A Nanobody Against an Actinomycete DUF732 Protein

Our target is a DUF732 domain-containing protein from Actinomycetes, and the sequence we use may be just one domain of it. The site is a largely helical surface with adjoining loops, and the binder is a nanobody of 117 residues. The structures are all computed, so take every effect on binding as a prediction and never a measurement.

Here is the target: MKRLLLLAGLSAMVGLAAPAHAAPSGVDGQFLATLSGAGLSHRASDQATVSAGRAVCQLMDAGLSPMDTVVAVQATNPGFTIQTAGQFAAISTAHYCPEHM

And here is the starting nanobody: EVQLVESGGGLVQPGGSLRLSCAASGGNADLNRAGWFRQAPGKEREFVAAINGYKGKTAYADSVKGRFTISADNSKNTAYLQMNSLKPEDTAVYYCAKFRPDGSLDWGQGTLVTVSS

Predicted structure:
């Protein structure tokens, strides 16, 4: 009987399912906590917020200026002032690419 | 005044490819510092890709790195976004933007990309 093949397929999924809902840890968790403490957590998900923070570093690594980076942050976070966008960029840099400070 | 016009959006199945174009015209139409952004329904606009033609460098959001490629053709004042291995989560309106020297952005009107089986 082929019942064992179905059960084997289900067993492989236990270890993989948990990470989809786990709280972020390491540098991502520290970044998110710092943003929350500064009142800058406005995106729909933690993944989107981390991606926005890493984008700051990606833009600077490509040689776009700090001002271009702040403008991009403001453009992707409606309701951010230039001040708030600058604060987000500084927090992102401090966590993900401190060599640009 | 510069005008940016995106084209090339459409409906595509998962795993498919699309190439978006952004044609600049009018005032200062160069796209030496330009980018692509996207906005999915009910979500904030997010960064996708940028090009710095003066430095010969590009940048990508982590979610698209290795799948999307930004380029520009200065002879045509046109930027491109090659999108490969498309996923349902890539569904969005895609906007071209030009980084102005004064610290602002010029925007296109957007082109819709739908990735659905």
């Amino acid at each position: 009987m082929k019942r064992l093949l179905l059960l084997a397929g289900l067993s492989a999924m236990v270890g993989l399912a948990a990470p989809a809902h786990a709280a972020p840890s390491g540098v991502d968790g520290q970044f998110l906590a710092t943003l929350s403490g500064a009142g800058l957590s406005h995106r729909a998900s933690d993944q989107a917020t981390v991606s926005a923070g890493r984008a700051v570093c990606q833009l600077m690594d490509a040689g776009l200026s700090p001002m271009d980076t702040v403008v991009a942050v403001q453009a992707t976070n409606p309701g951010f002032t230039i001040q708030t966008a600058g604060q987000f960029a500084a927090i992102s840099t401090a966590h993900y690419c401190p060599e640009h400070m | 005044e510069v005008q940016l016009v995106e084209s090339g959006g459409g409906l595509v199945q998962p795993g498919g490819s699309l190439r978006l174009s952004c044609a600049a015209s009018g005032g200062n139409a160069d796209l030496n510092r330009a980018g692509w952004f996207r906005q999915a329904p009910g979500k904030e606009r997010e960064f996708v890709a940028a090009i710095n033609g003066y430095k010969g460098k590009t940048a990508y959001a982590d979610s698209v790195k290795g799948r999307f490629t930004i380029s520009a053709d200065n002879s045509k004042n046109t930027a491109y976004l090659q999108m490969n291995s498309l996923k349902p989560e890539d569904t969005a309106v895609y906007y071209c933007a030009k980084f102005r020297p004064d610290g602002s952005l010029d925007w296109g009107q957007g082109t819709l990309v739908t990735v659905s089986s």

We number sequentially along each chain, without an antibody numbering scheme. Each variant is built on the baseline, the best design so far, and compared with it. Substitutions are always in the binder.

When it comes to Arg33 to Ser with Ser104 to Leu, predicted binding gets much worse. Arg33, in CDR1, lies against target Leu64 and forms a salt bridge with target Asp68, while Ser104, in CDR3, only grazes target Val71. The variant has no reliable placement. Losing the charge is a plausible cause, but we cannot separate the two substitutions.

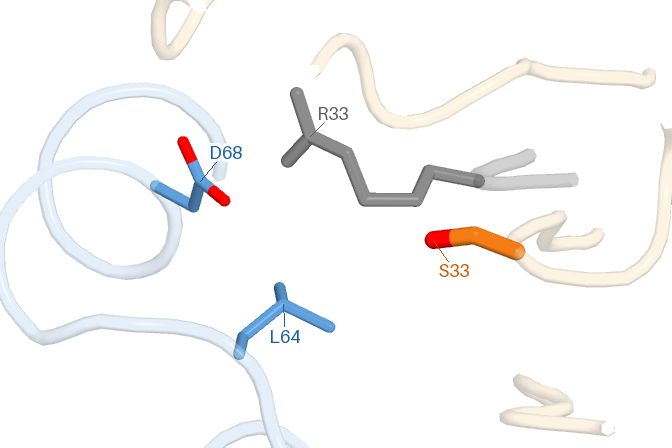
Arg33 to Ser beside target Leu64 and Asp68, with the old side chain gray, the new one orange and target residues blue. The close-ups each come from a single predicted structure, whose polar contacts are dashed; the text goes by what most predictions agree on, which may be fewer bonds.

What is modeled next is Ala29 to Ser with Thr58 to Asp, and it appears to enhance binding. Position 29, in CDR1, has no steady target contact either way, and position 58, in CDR2, just brushes target Ala62 before and after. The contacts don't explain the gain. Both substitutions enter the baseline.

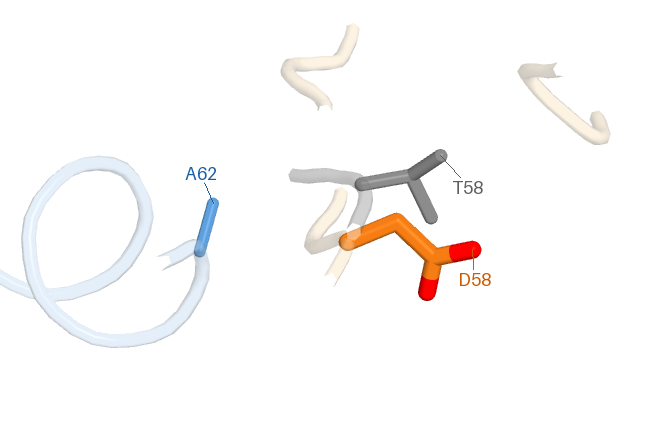
Thr58 to Asp beside target Ala62.

In the variant with Asn52 to His and Leu105 to Thr, predicted recognition of the target is far poorer. Asn52, in CDR2, hydrogen-bonds to the backbone of target Gly63, and Leu105, in CDR3, rests on target Val71. With a polar and a hydrophobic contact both altered, the model finds no convincing arrangement, and either could be responsible.

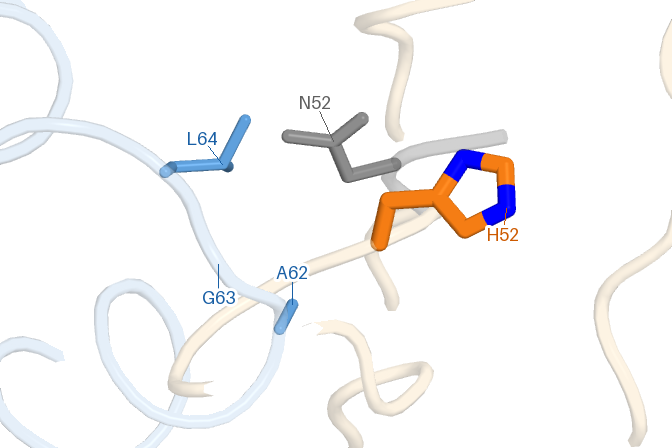
Asn52 to His near target Ala62, Gly63 and Leu64, with the variant laid onto the earlier design's pose.

Once Arg33 is changed to Lys, the binder is expected to grip the target more tightly than the baseline does. Lysine keeps both the contact with target Leu64 and the salt bridge to Asp68. Perhaps its slimmer tip fits better, though the contacts show no difference. We carry Lys33 forward.

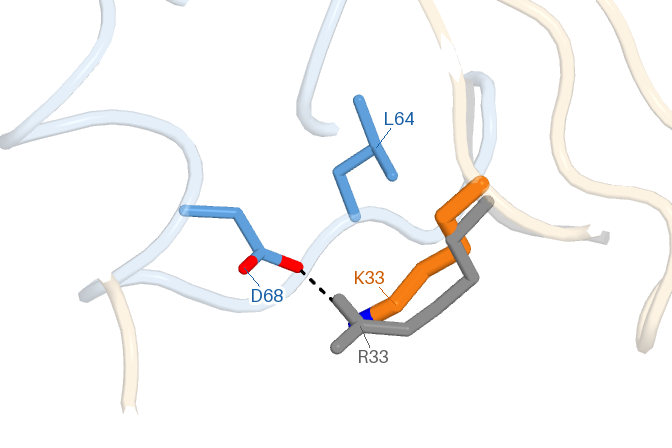
Arg33 to Lys beside target Leu64 and Asp68.

Lys33 to Gln with Phe99 to Ser: probably a large impairment. Glutamine cannot form the salt bridge, and serine lacks the ring that Phe99, in CDR3, sets against target Leu64 and Asp68. The complex becomes uncertain, perhaps because both substitutions strip the same patch.

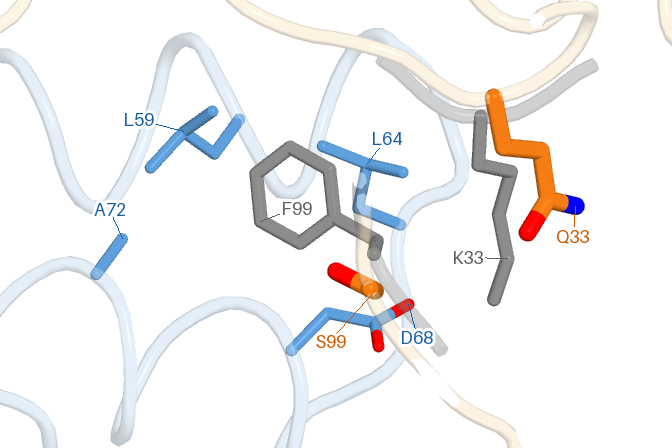
Phe99 to Ser and Lys33 to Gln, laid onto the earlier design's pose, with target Leu59, Leu64, Asp68 and Ala72.

Now, with Gly103 to Ser, predicted binding gets better. This CDR3 glycine hardly reaches target Met67 and Val71. Serine sits against Met67 and Asp68 and hydrogen-bonds to both the side chain and the backbone of Asp68, which likely explains the gain. Elsewhere, binder Asn52, Ala59 and Phe99 settle against target Gly63, Asp61 and Ala72 respectively, although Asn52 gives up a hydrogen bond to the backbone of target Ala62. Ser103 joins the baseline.

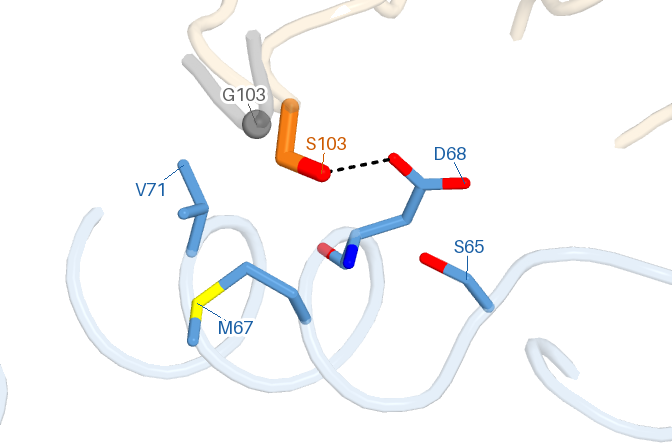
Gly103 to Ser among target Ser65, Met67, Asp68 and Val71.

Here we model Asn52 to Phe, and it appears to impair binding severely. The ring touches target Leu59, Ala62 and Leu64 but cannot make the hydrogen bond to Gly63. Binder Lys33, Arg45 and Phe47 also lose contact with target Leu64, Thr76 and Gln58 respectively. I infer that the bulk unsettles the wider interface.

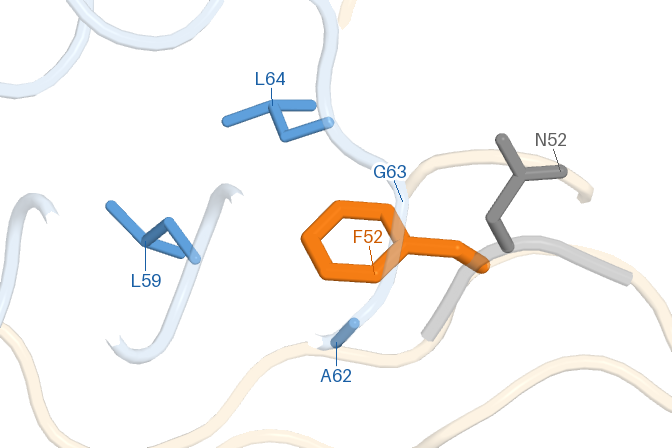
Asn52 to Phe among target Leu59, Ala62, Gly63 and Leu64.

In the Ser104 to Gly variant, predicted recognition is much poorer, with no dependable binding position. Serine only skims target Val71, so the contacts don't account for this. Glycine may make CDR3 too flexible to hold its neighbors in place.

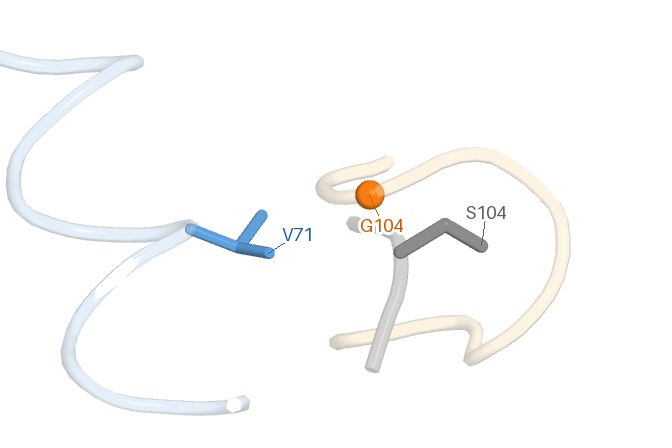
Ser104 to Gly near target Val71, with the variant laid onto the earlier design's pose.

Once Lys33 becomes Ala, the binder should, by the model, hold the target more loosely. The salt bridge to target Asp68 goes, the contact with Leu64 fades to a graze, and binder Ser103 loses its hydrogen bond to the Asp68 backbone. Length, charge or both seem to matter here.

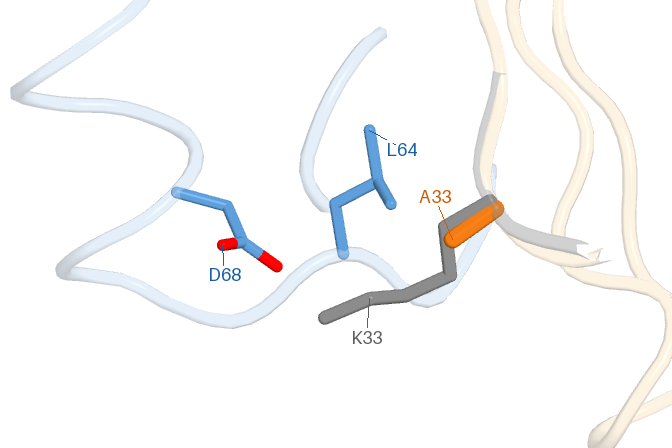
Lys33 to Ala beside target Leu64 and Asp68.

Ala59 to Tyr with Ser103 to Asn: a steep predicted loss. Ala59, in CDR2, nestles against target Gln58, Asp61 and Ala62, and Ser103 against Met67 and Asp68. The variant cannot be placed with confidence. Both replacements are larger, so crowding at either spot is plausible.

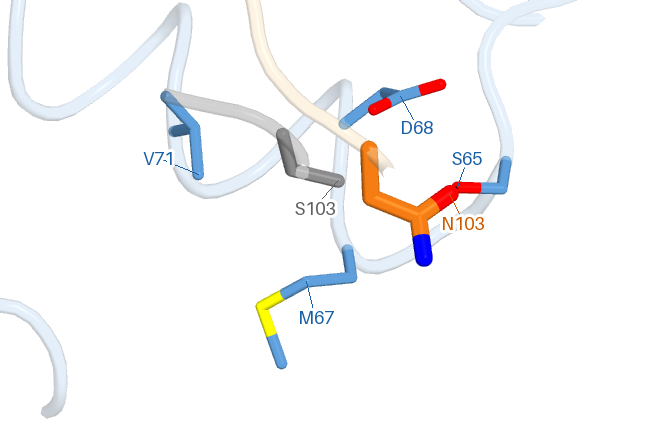
Ser103 to Asn among target Ser65, Met67, Asp68 and Val71.

When it comes to Lys33 to Leu with Leu105 to Val, computed binding gets worse. Leu33 still meets target Leu64 and Val105 still meets Val71, but the salt bridge is gone, as is the bond from binder Ser103 to the Asp68 backbone. This echoes alanine at 33 and suggests the charge matters, though the valine may contribute.

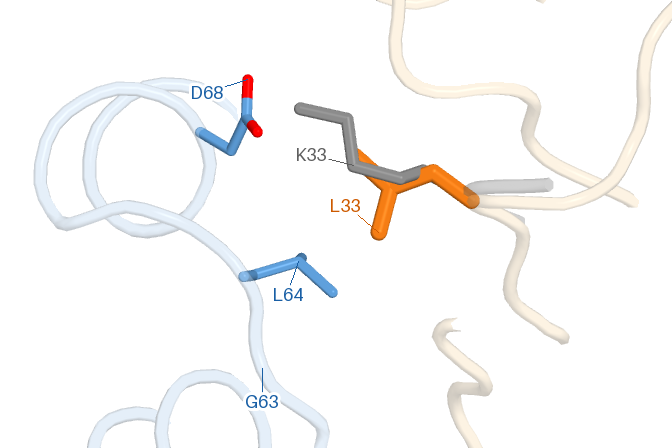
Lys33 to Leu near target Gly63, Leu64 and Asp68.

Modeled in this case is Phe99 to Asp with Ser104 to Arg, which appears to impair binding greatly. Aspartate replaces a ring spanning target Leu64, Asp68 and Ala72, and arginine adds bulk and charge near Val71. No trustworthy complex emerges. Repulsion from Asp68 is one possibility, but neither substitution is isolated.

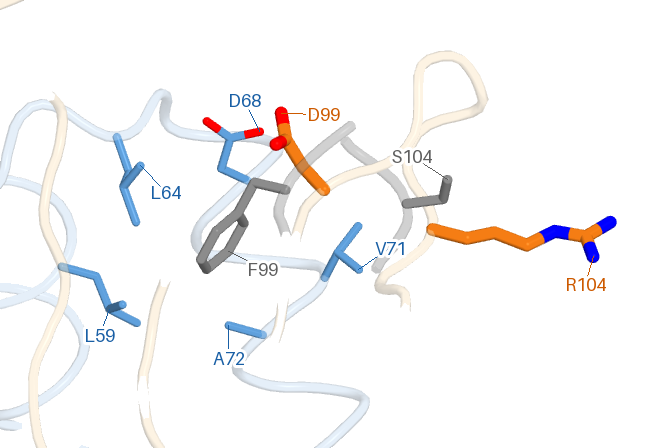
Phe99 to Asp and Ser104 to Arg, laid onto the earlier design's pose, with target Leu59, Leu64, Asp68, Val71 and Ala72.

In the Leu105 to Pro variant, predicted recognition is poorer. Proline keeps the contact with target Val71, yet binder Ser103 loses its hydrogen bonds to Asp68 and its contact with Met67. Proline's constrained backbone probably reshapes the loop.

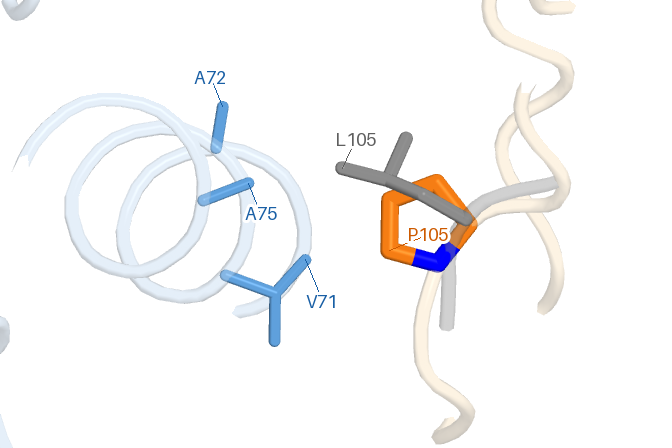
Leu105 to Pro beside target Val71, Ala72 and Ala75.

Once Asn52 to Tyr and Ser103 to Tyr are made, we expect a far looser grip. Large rings replace small side chains that hydrogen-bond to target Gly63 and Asp68, and the binder's position is left unresolved. Given what phenylalanine does at 52, that substitution alone might suffice.

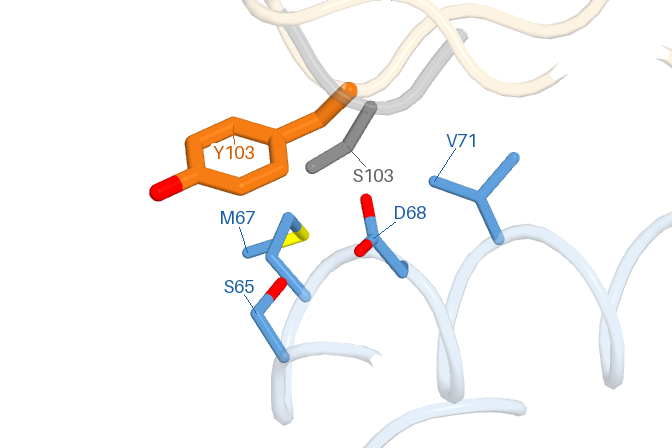
Ser103 to Tyr, laid onto the earlier design's pose, with target Ser65, Met67, Asp68 and Val71.

Phe99 to Glu: probably a major impairment. The model no longer settles on a complex. We have traded the ring against target Leu64, Asp68 and Ala72 for a negative charge, which likely suits neither the nonpolar residues nor the aspartate.

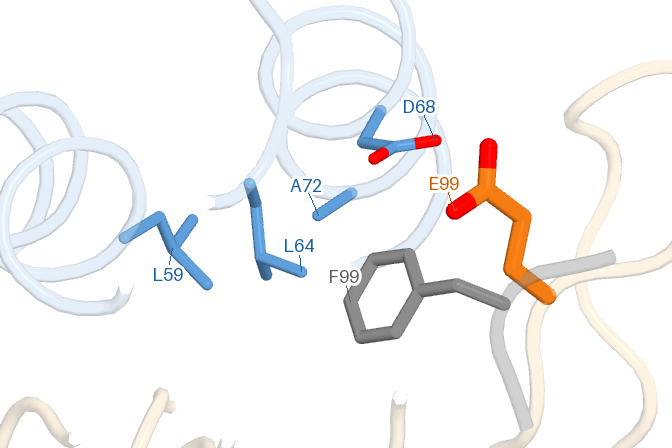
Phe99 to Glu, laid onto the earlier design's pose, with target Leu59, Leu64, Asp68 and Ala72.

Now, for Phe99 to Leu, predicted binding gets much worse. Leucine keeps target Asp68 but loses Leu64 and Ala72, while binder Lys33, Arg45 and Asn52 lose their close fit against target Leu64, Thr76 and Gly63 respectively. Hydrophobicity alone seems insufficient, and the ring's breadth probably matters.

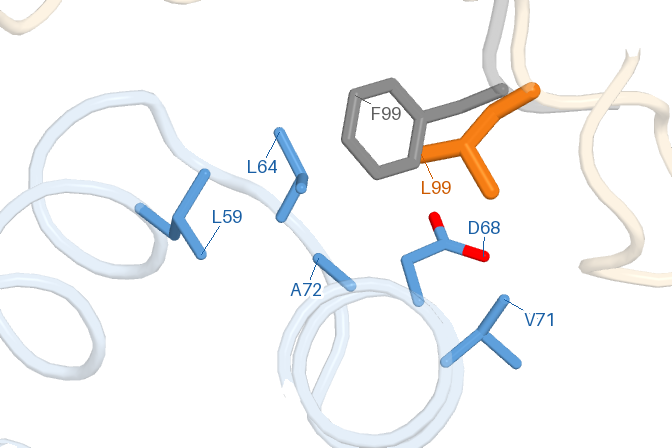
Phe99 to Leu among target Leu59, Leu64, Asp68, Val71 and Ala72.

The best design, then, carries Ala29 to Ser, Arg33 to Lys, Thr58 to Asp and Gly103 to Ser. It is predicted to bind far better than the start, with a confidently modeled interface.

Its sequence is: EVQLVESGGGLVQPGGSLRLSCAASGGNSDLNKAGWFRQAPGKEREFVAAINGYKGKDAYADSVKGRFTISADNSKNTAYLQMNSLKPEDTAVYYCAKFRPDSSLDWGQGTLVTVSS

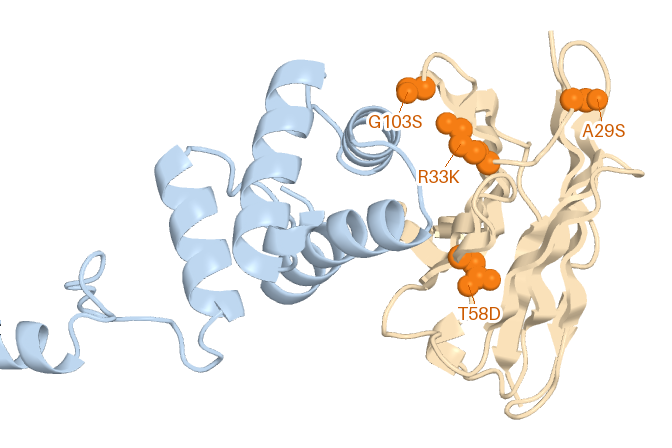
The whole final complex, with the target pale blue, the binder pale orange and side chains that differ from the start as orange spheres.

So what does this target want? The predictions favor a binder organized around target Asp68 and Leu64: a positive charge at 33, with lysine ahead of arginine, a phenylalanine ring at 99, and a small hydrogen-bonding serine at 103. They favor asparagine at 52 for the backbone of target Gly63, and a CDR3 that keeps Ser104 and sets Leu105 against target Val71. Ser29 and Asp58 are favored as a pair, for reasons unclear.

The modeled interface also uses the binder's framework, untested here, including Phe37 and Arg45 on target Thr76, Phe47 on Ala55, Gln58 and Leu59, and Trp107 on Ala75. The predictions argue against an uncharged residue at 33, an acid or leucine at 99, a bulky ring at 52, glycine at 104 and proline at 105. Larger side chains at 59 and 103 also look unfavorable, though we see them only in paired substitutions.